# Reviewing a minibinder for a response regulator

A histidine stands on a helix of the target, a response regulator from Pseudomonadota, with hydrophobic side chains on one side and charged ones on the other. The binder is a 68-residue minibinder that meets this site with two helices. Every structure and binding effect described here comes from computation, not measurement.

Target sequence: MSLNRIIGGTESILVVEDDRLVREHLVARLEEMGYRVTAAETGPQALNALKQTPDIDLLLTDMVLPGGMKGRVLADTARGVLRDLKVLFTSGYSENAIVHPGRLDPGVELLGKPYRRDQLAAKVRKVLDKV

Starting binder: NRIVRELREIVAELRAIVKELERMIEELMRKGELSPEERDILDMLIEPYIYAKQDIPVIKYIIRRLLQ

Folding the sequences together gives this model.
Amino acid sequence: MSLNRIIGGTESILVVEDDRLVREHLVARLEEMGYRVTAAETGPQALNALKQTPDIDLLLTDMVLPGGMKGRVLADTARGVLRDLKVLFTSGYSENAIVHPGRLDPGVELLGKPYRRDQLAAKVRKVLDKV
Amino acid sequence: NRIVRELREIVAELRAIVKELERMIEELMRKGELSPEERDILDMLIEPYIYAKQDIPVIKYIIRRLLQ
């Protein structure tokens, strides 16, 4: 079959994004790819969701969250709850330019905002397939 | 300060663009079932929305620095 297949899957993804329109758009695109999506607006809300939904495979979170919480702190805490949790960060251009001009920590997976649908699909699949 | 006044005008213009983009994005999202063309338009609107939302705090930071 030579139909244009969208890269996707059936894994469970927790999305953490405080902007409602960006969050709803991201959820819709991931669901179209087949993923089961849980959404949160804040770090504490995301941690509660992890407790309620223990089969989450991927945490997709903003690098900077409301209330000053960093996405890395959320990810570290979440891995304390779900050891095998995969993590993908999203960030705006100003966050990259100010915090790390030219360097990111090894092992951090990052998707810059704004991203196209194909970039999202490919990056999510890459992170989920990582050993 | 003329530079500060002009930067404030740019922020105001960006805020107006954000408001209009929000209206258009919300209208499309509210429809539920979108045609392929409507989905493409929604995807296209999200990008400038994100850019404008990112630019506003950067410009406001610059203004703050100039007033110190």

Each candidate adds mutations to the parent, the best design so far. All mutations are in the binder.

## The histidine patch and its surroundings

Candidate 1 combines M29→Y in helix 1 with R39→Q in helix 2 and is predicted to bind much more weakly. Tyrosine keeps methionine's contacts with target L21, E24 and H25 and adds backbone hydrogen bonds. Glutamine gives up the salt bridge to target E32. These contacts do not explain so large a drop.

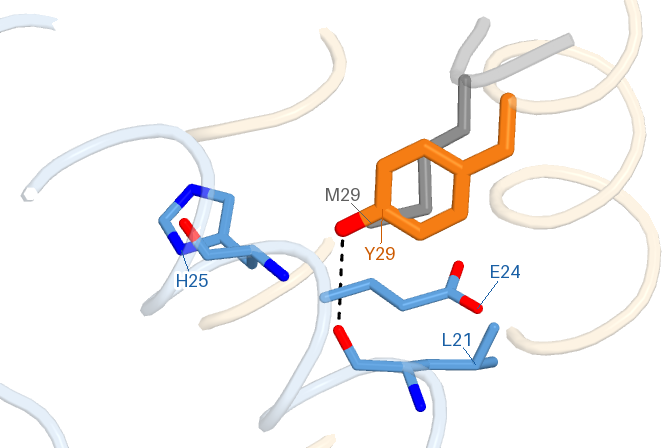
M29→Y beside target L21, E24 and H25, with the old side chain gray, the new one orange and target residues blue. Dashes in these pictures mark polar contacts in a single prediction; a bond that most other predictions lack is treated as absent in the text.

With K53→N and Q54→E in helix 2, candidate 2 is predicted to bind more weakly. Glutamate adds hydrogen bonds to target S94, but asparagine loses lysine's salt bridge to target D19. The lost charge pair may outweigh the gain.

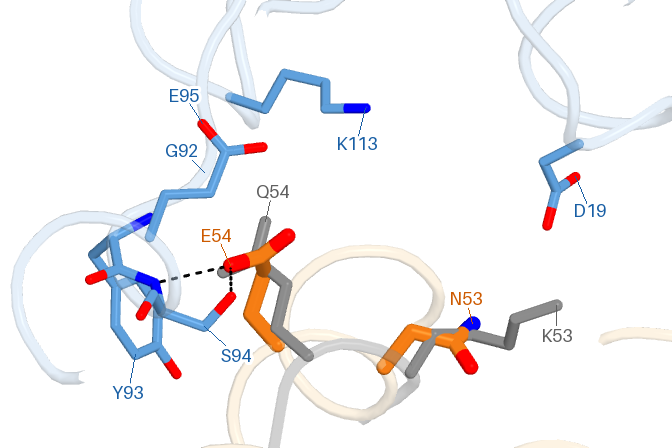
Q54→E and K53→N with target D19, G92, Y93, S94, E95 and K113.

Candidate 3 carries E9→R, S35→G and R39→N, and predicted binding is about unchanged. Binder positions 9 and 35 make no lasting target contact. Arginine 39 pairs with target E32 but crowds the positive R29 and R117, whereas asparagine hydrogen-bonds to that R29, possibly an even trade. The starting design remains the parent.

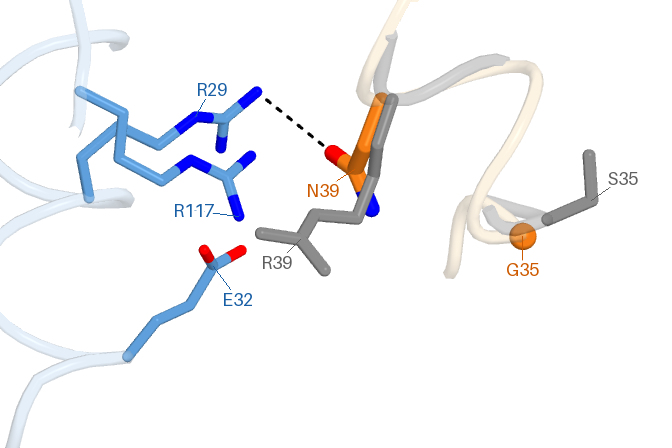
R39→N and S35→G with target R29, E32 and R117.

M29→F and I62→M leave candidate 4 predicted to bind about as tightly as the parent, and neither is kept. Phenylalanine covers target L21, E24 and H25 as methionine does, so the patch evidently has room for a ring. Binder position 62 stays off the interface.

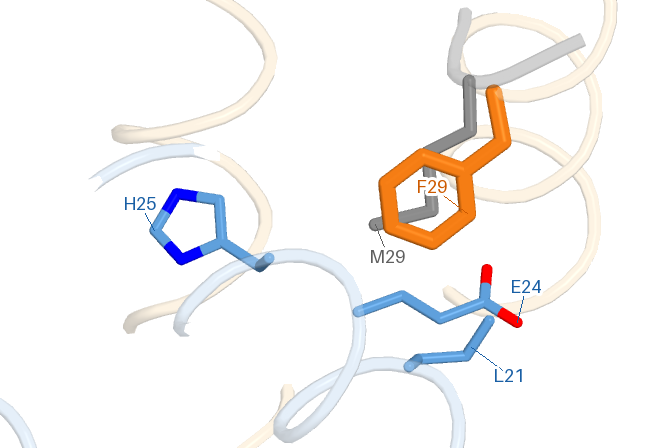
M29→F against target L21, E24 and H25.

## Along the second helix

Candidate 5, with E47→A and P57→K, is predicted to bind more tightly and becomes the parent. Alanine still touches target P114, and lysine only grazes target S94 and I98. Nearby, binder Y51 and D55 gain contacts with target Y93, and binder Q54 with S94. Removing a mid-helix proline may let this stretch settle closer, though neither mutation is tested alone.

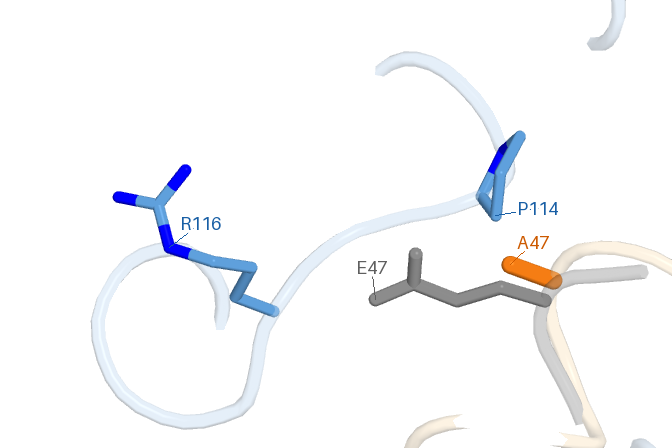
E47→A near target P114 and R116.

Y49→F, I50→V and Y61→R make up candidate 6, which is predicted to bind far more weakly. Phenylalanine lacks the hydroxyl that bonds to target D19, and the shorter valine no longer reaches target V22. Arginine exchanges contact with target I98 for a hydrogen bond to the S94 backbone. Any of these losses could contribute.

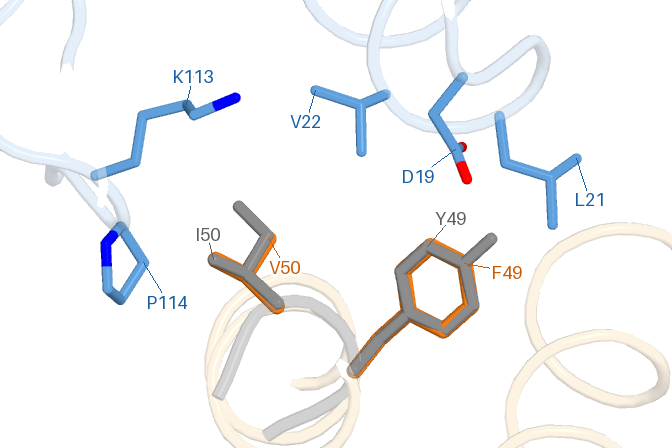
Y49→F and I50→V with target D19, L21, V22, K113 and P114.

Much weaker binding is predicted for candidate 7, which carries E22→D, D43→S and Y61→L. The new residues at 22 and 61 keep their contacts with target L21 and I98, respectively. Serine, however, loses aspartate's hydrogen bond to target H25 and salt bridge to target R29, and binder L42 slips off that histidine. Losing the carboxylate is the likeliest cause.

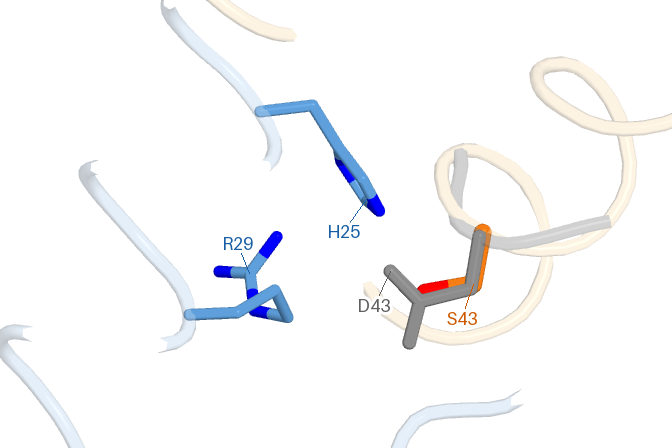
D43→S facing target H25 and R29.

## The backbone around target Y93

Candidate 8 introduces L42→F and Q54→M and is predicted to bind more weakly. Phenylalanine stays against target H25, although binder M29 loses touch with it. Methionine lies along target G92, Y93 and S94 but cannot reproduce glutamine's hydrogen bond to the Y93 backbone, suggesting that filling the space is not enough.

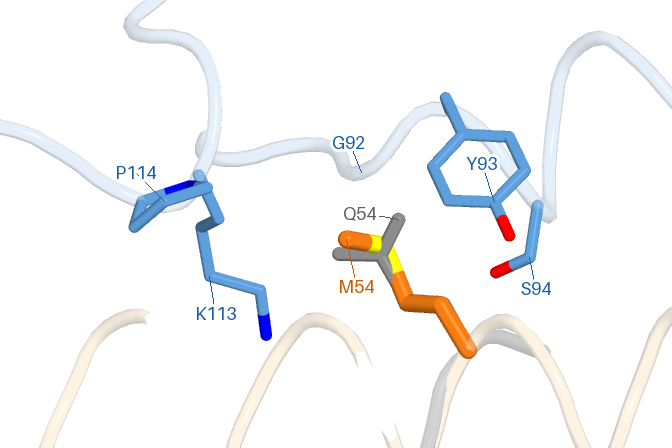
Q54→M with target G92, Y93, S94, K113 and P114.

E26→W and Q54→V give candidate 9, predicted to bind much more weakly. Tryptophan rests against target R20 without the former salt bridge and leaves target L21. Valine loses target G92 and the backbone hydrogen bond, while binder D55 stops bonding to target Y93. Polar anchors on both helices disappear together, which may explain the size of the drop.

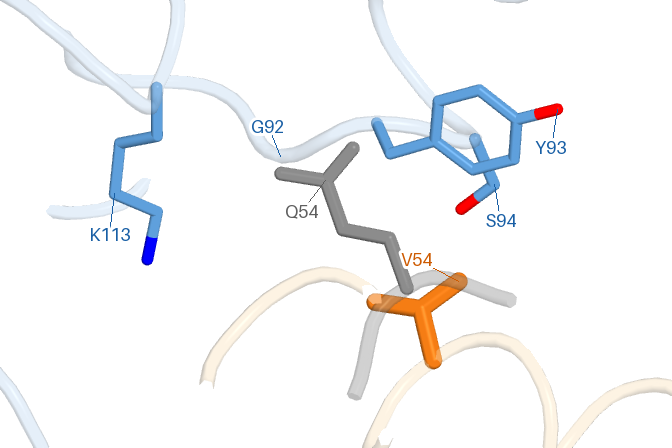
Q54→V with target G92, Y93, S94 and K113.

Candidate 10 makes the mutations E26→R and Q54→R, and is predicted to bind far more weakly. At 26, attraction to target R20 gives way to a like-charge encounter. At 54, arginine touches only target Y93, without the hydrogen bond, and binder V58 loses target Y93 and S94. Both sites appear poorly suited to arginine.

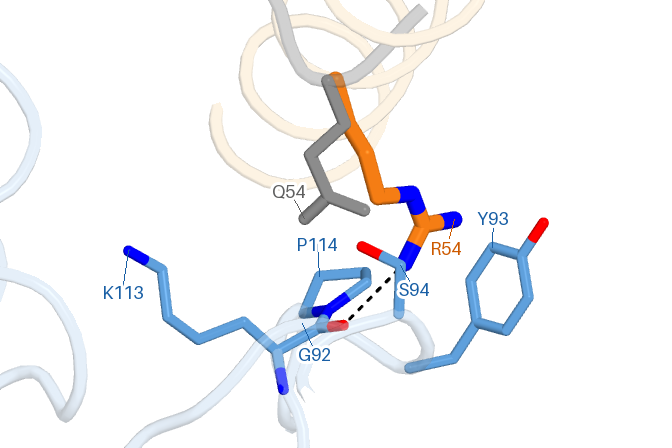
Q54→R with target G92, Y93, S94, K113 and P114.

## Target D19 and L21

For candidate 11, E26→R, Y49→F and K53→H, the prediction is much weaker binding. The salt bridge to target R20 is lost. Phenylalanine keeps tyrosine's packing but not its hydrogen bond to target D19, and histidine merely brushes that aspartate where lysine forms an ion pair. Leaving its charge without a partner is probably costly.

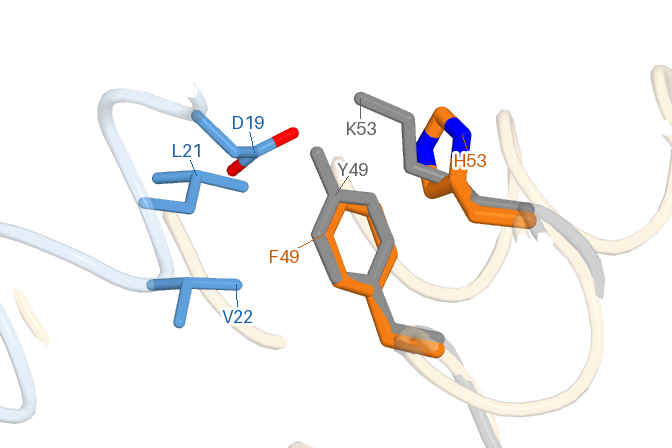
Y49→F and K53→H around target D19, L21 and V22.

Candidate 12 pairs E22→Q with Y49→M and is predicted to bind more weakly. Glutamine preserves the contact with target L21. Methionine also reaches that leucine but loses target V22 and D19, hydrogen bond included, which points to position 49 as the likelier cause.

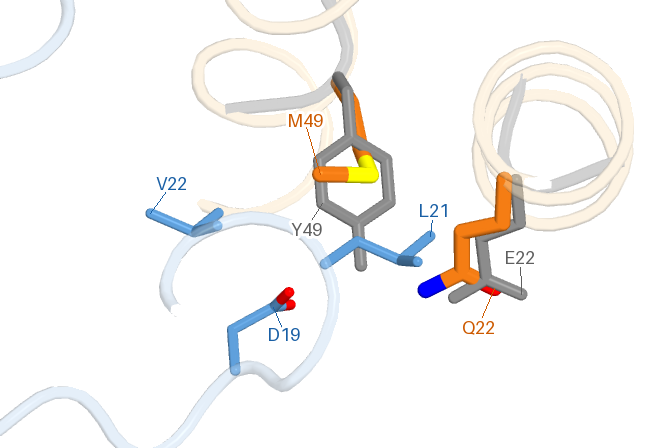
Y49→M and E22→Q with target D19, L21 and V22.

With E26→L and M29→R, candidate 13 is predicted to bind less tightly than the parent. Leucine retains target L21 but cannot pair with R20. Arginine gains a salt bridge to target E24 and a hydrogen bond to the L21 backbone, yet gives up packing against L21 and H25. Binder L42's contact and D43's hydrogen bond with that histidine also vanish. The new polar contacts seem insufficient compensation.

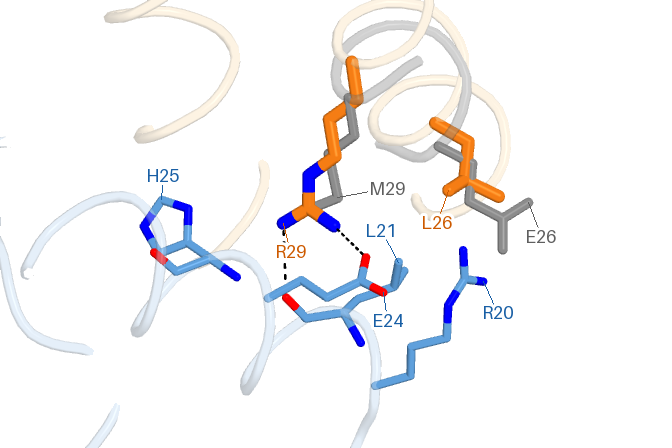
M29→R and E26→L with target R20, L21, E24 and H25.

## The charged rim and the helix faces

Candidate 14 brings R39→T and D43→E and is predicted to bind more weakly. Glutamate keeps aspartate's bonds to target H25 and R29, though binder L42 loses the histidine. Threonine drops the salt bridge to target E32 and forms nothing in its place. Either the idle position or the longer acid could be responsible.

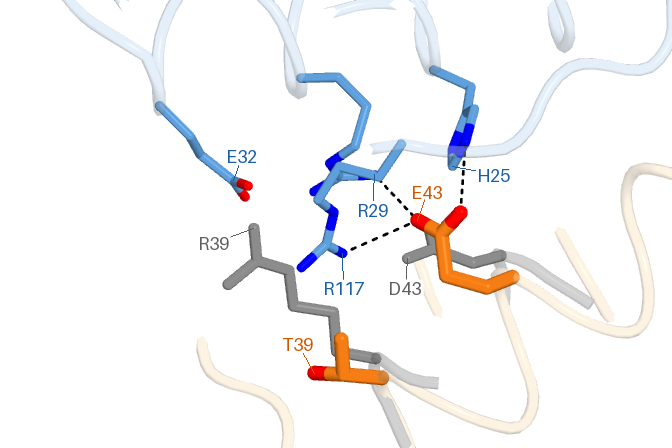
D43→E and R39→T with target H25, R29, E32 and R117.

M29→F, R39→N and P48→A together give candidate 15, which is predicted to bind more tightly and becomes the parent. Phenylalanine keeps methionine's contacts, and asparagine replaces the mixed charge interactions with hydrogen bonds to target R29. Binder I46 now reaches target L21, and binder Q54 bonds to the target K113 backbone. Alanine 48 has no lasting target contact, but replacing proline may regularize helix 2. The other two mutations appeared in neutral candidates on an earlier parent, which suggests a role for P48→A without isolating it.

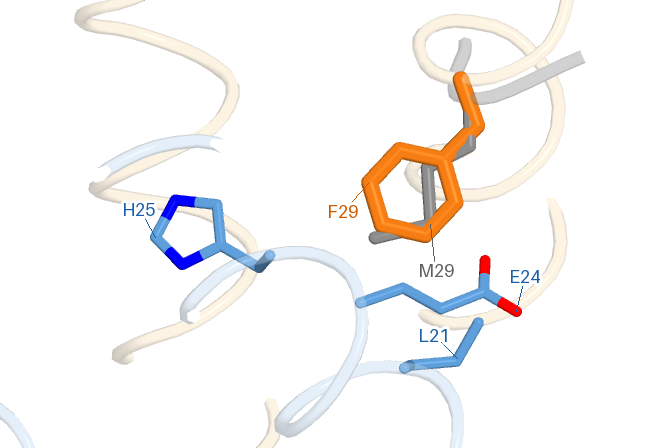
M29→F with target L21, E24 and H25.

Candidate 16 carries N39→Q, D40→E and Y49→K and is predicted to bind more weakly. Glutamine retains only part of the hydrogen bonding to target R29, and glutamate loses the salt bridge to target R117. Lysine pairs with target D19 but abandons L21 and V22, while binder E22 ends up near the like-charged D19. Charge alone seems a poor substitute for tyrosine.

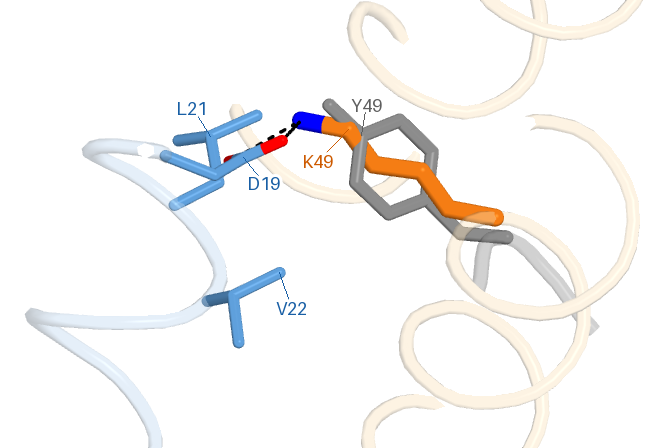
Y49→K with target D19, L21 and V22.

A47→I, Y51→R and V58→I leave candidate 17 with little change in predicted binding, so the parent stands. Positions 47 and 51 still touch target P114, and arginine swaps packing against target Y93 for a backbone-mediated hydrogen bond. Isoleucine 58 trades target I98 for A97. Hydrogen bonds from binder Q54 to target S94 and binder D55 to target Y93 are lost without evident cost.

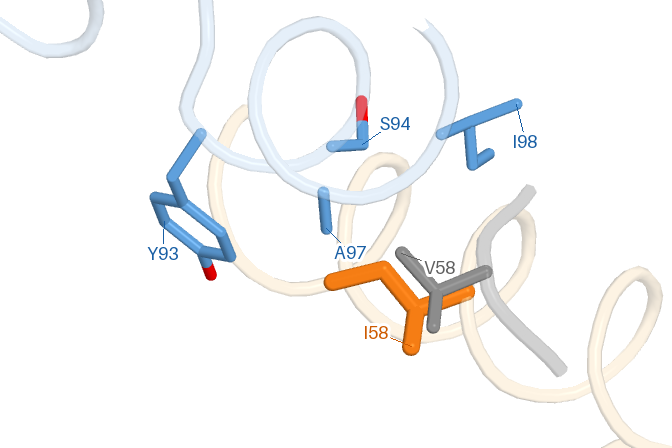
V58→I with target Y93, S94, A97 and I98.

## What the target favors

The best design is candidate 15, which carries M29→F, R39→N, E47→A, P48→A and P57→K. It is predicted to bind much more tightly than the starting design, with a confidently modelled interface.

Final binder: NRIVRELREIVAELRAIVKELERMIEELFRKGELSPEENDILDMLIAAYIYAKQDIKVIKYIIRRLLQ

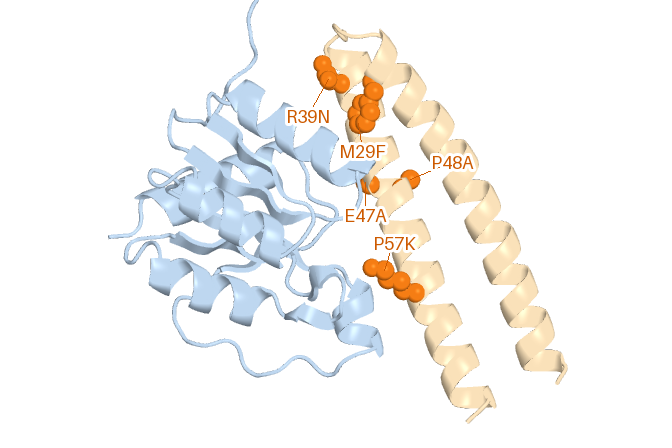
The final complex, with the target pale blue, the binder pale orange and side chains that differ from the start as orange spheres.

Because mutations come in groups, each preference is an inference. The predictions favor tyrosine at binder position 49, where one side chain covers target L21 and V22 and hydrogen-bonds to D19, supported by lysine at 53. They favor glutamine at 54 for the backbone around target Y93, glutamate at 26 for target R20, and aspartate at 43 for target H25 and R29. Asparagine at 39 and aspartate at 40 suit the target's arginines along the rim.

Between these polar anchors, the models favor nonpolar packing: phenylalanine or methionine at binder position 29, with L42, I46 and I50 covering the target surface from L21 and H25 to P114. Positions 47, 51 and 58 appear more tolerant. The predictions argue against removing the partners of target D19, placing a positive charge opposite target R20, or trading hydrophobic coverage for a salt bridge. Both gains coincide with removing a proline from helix 2, so proline is best avoided at binder positions 48 and 57.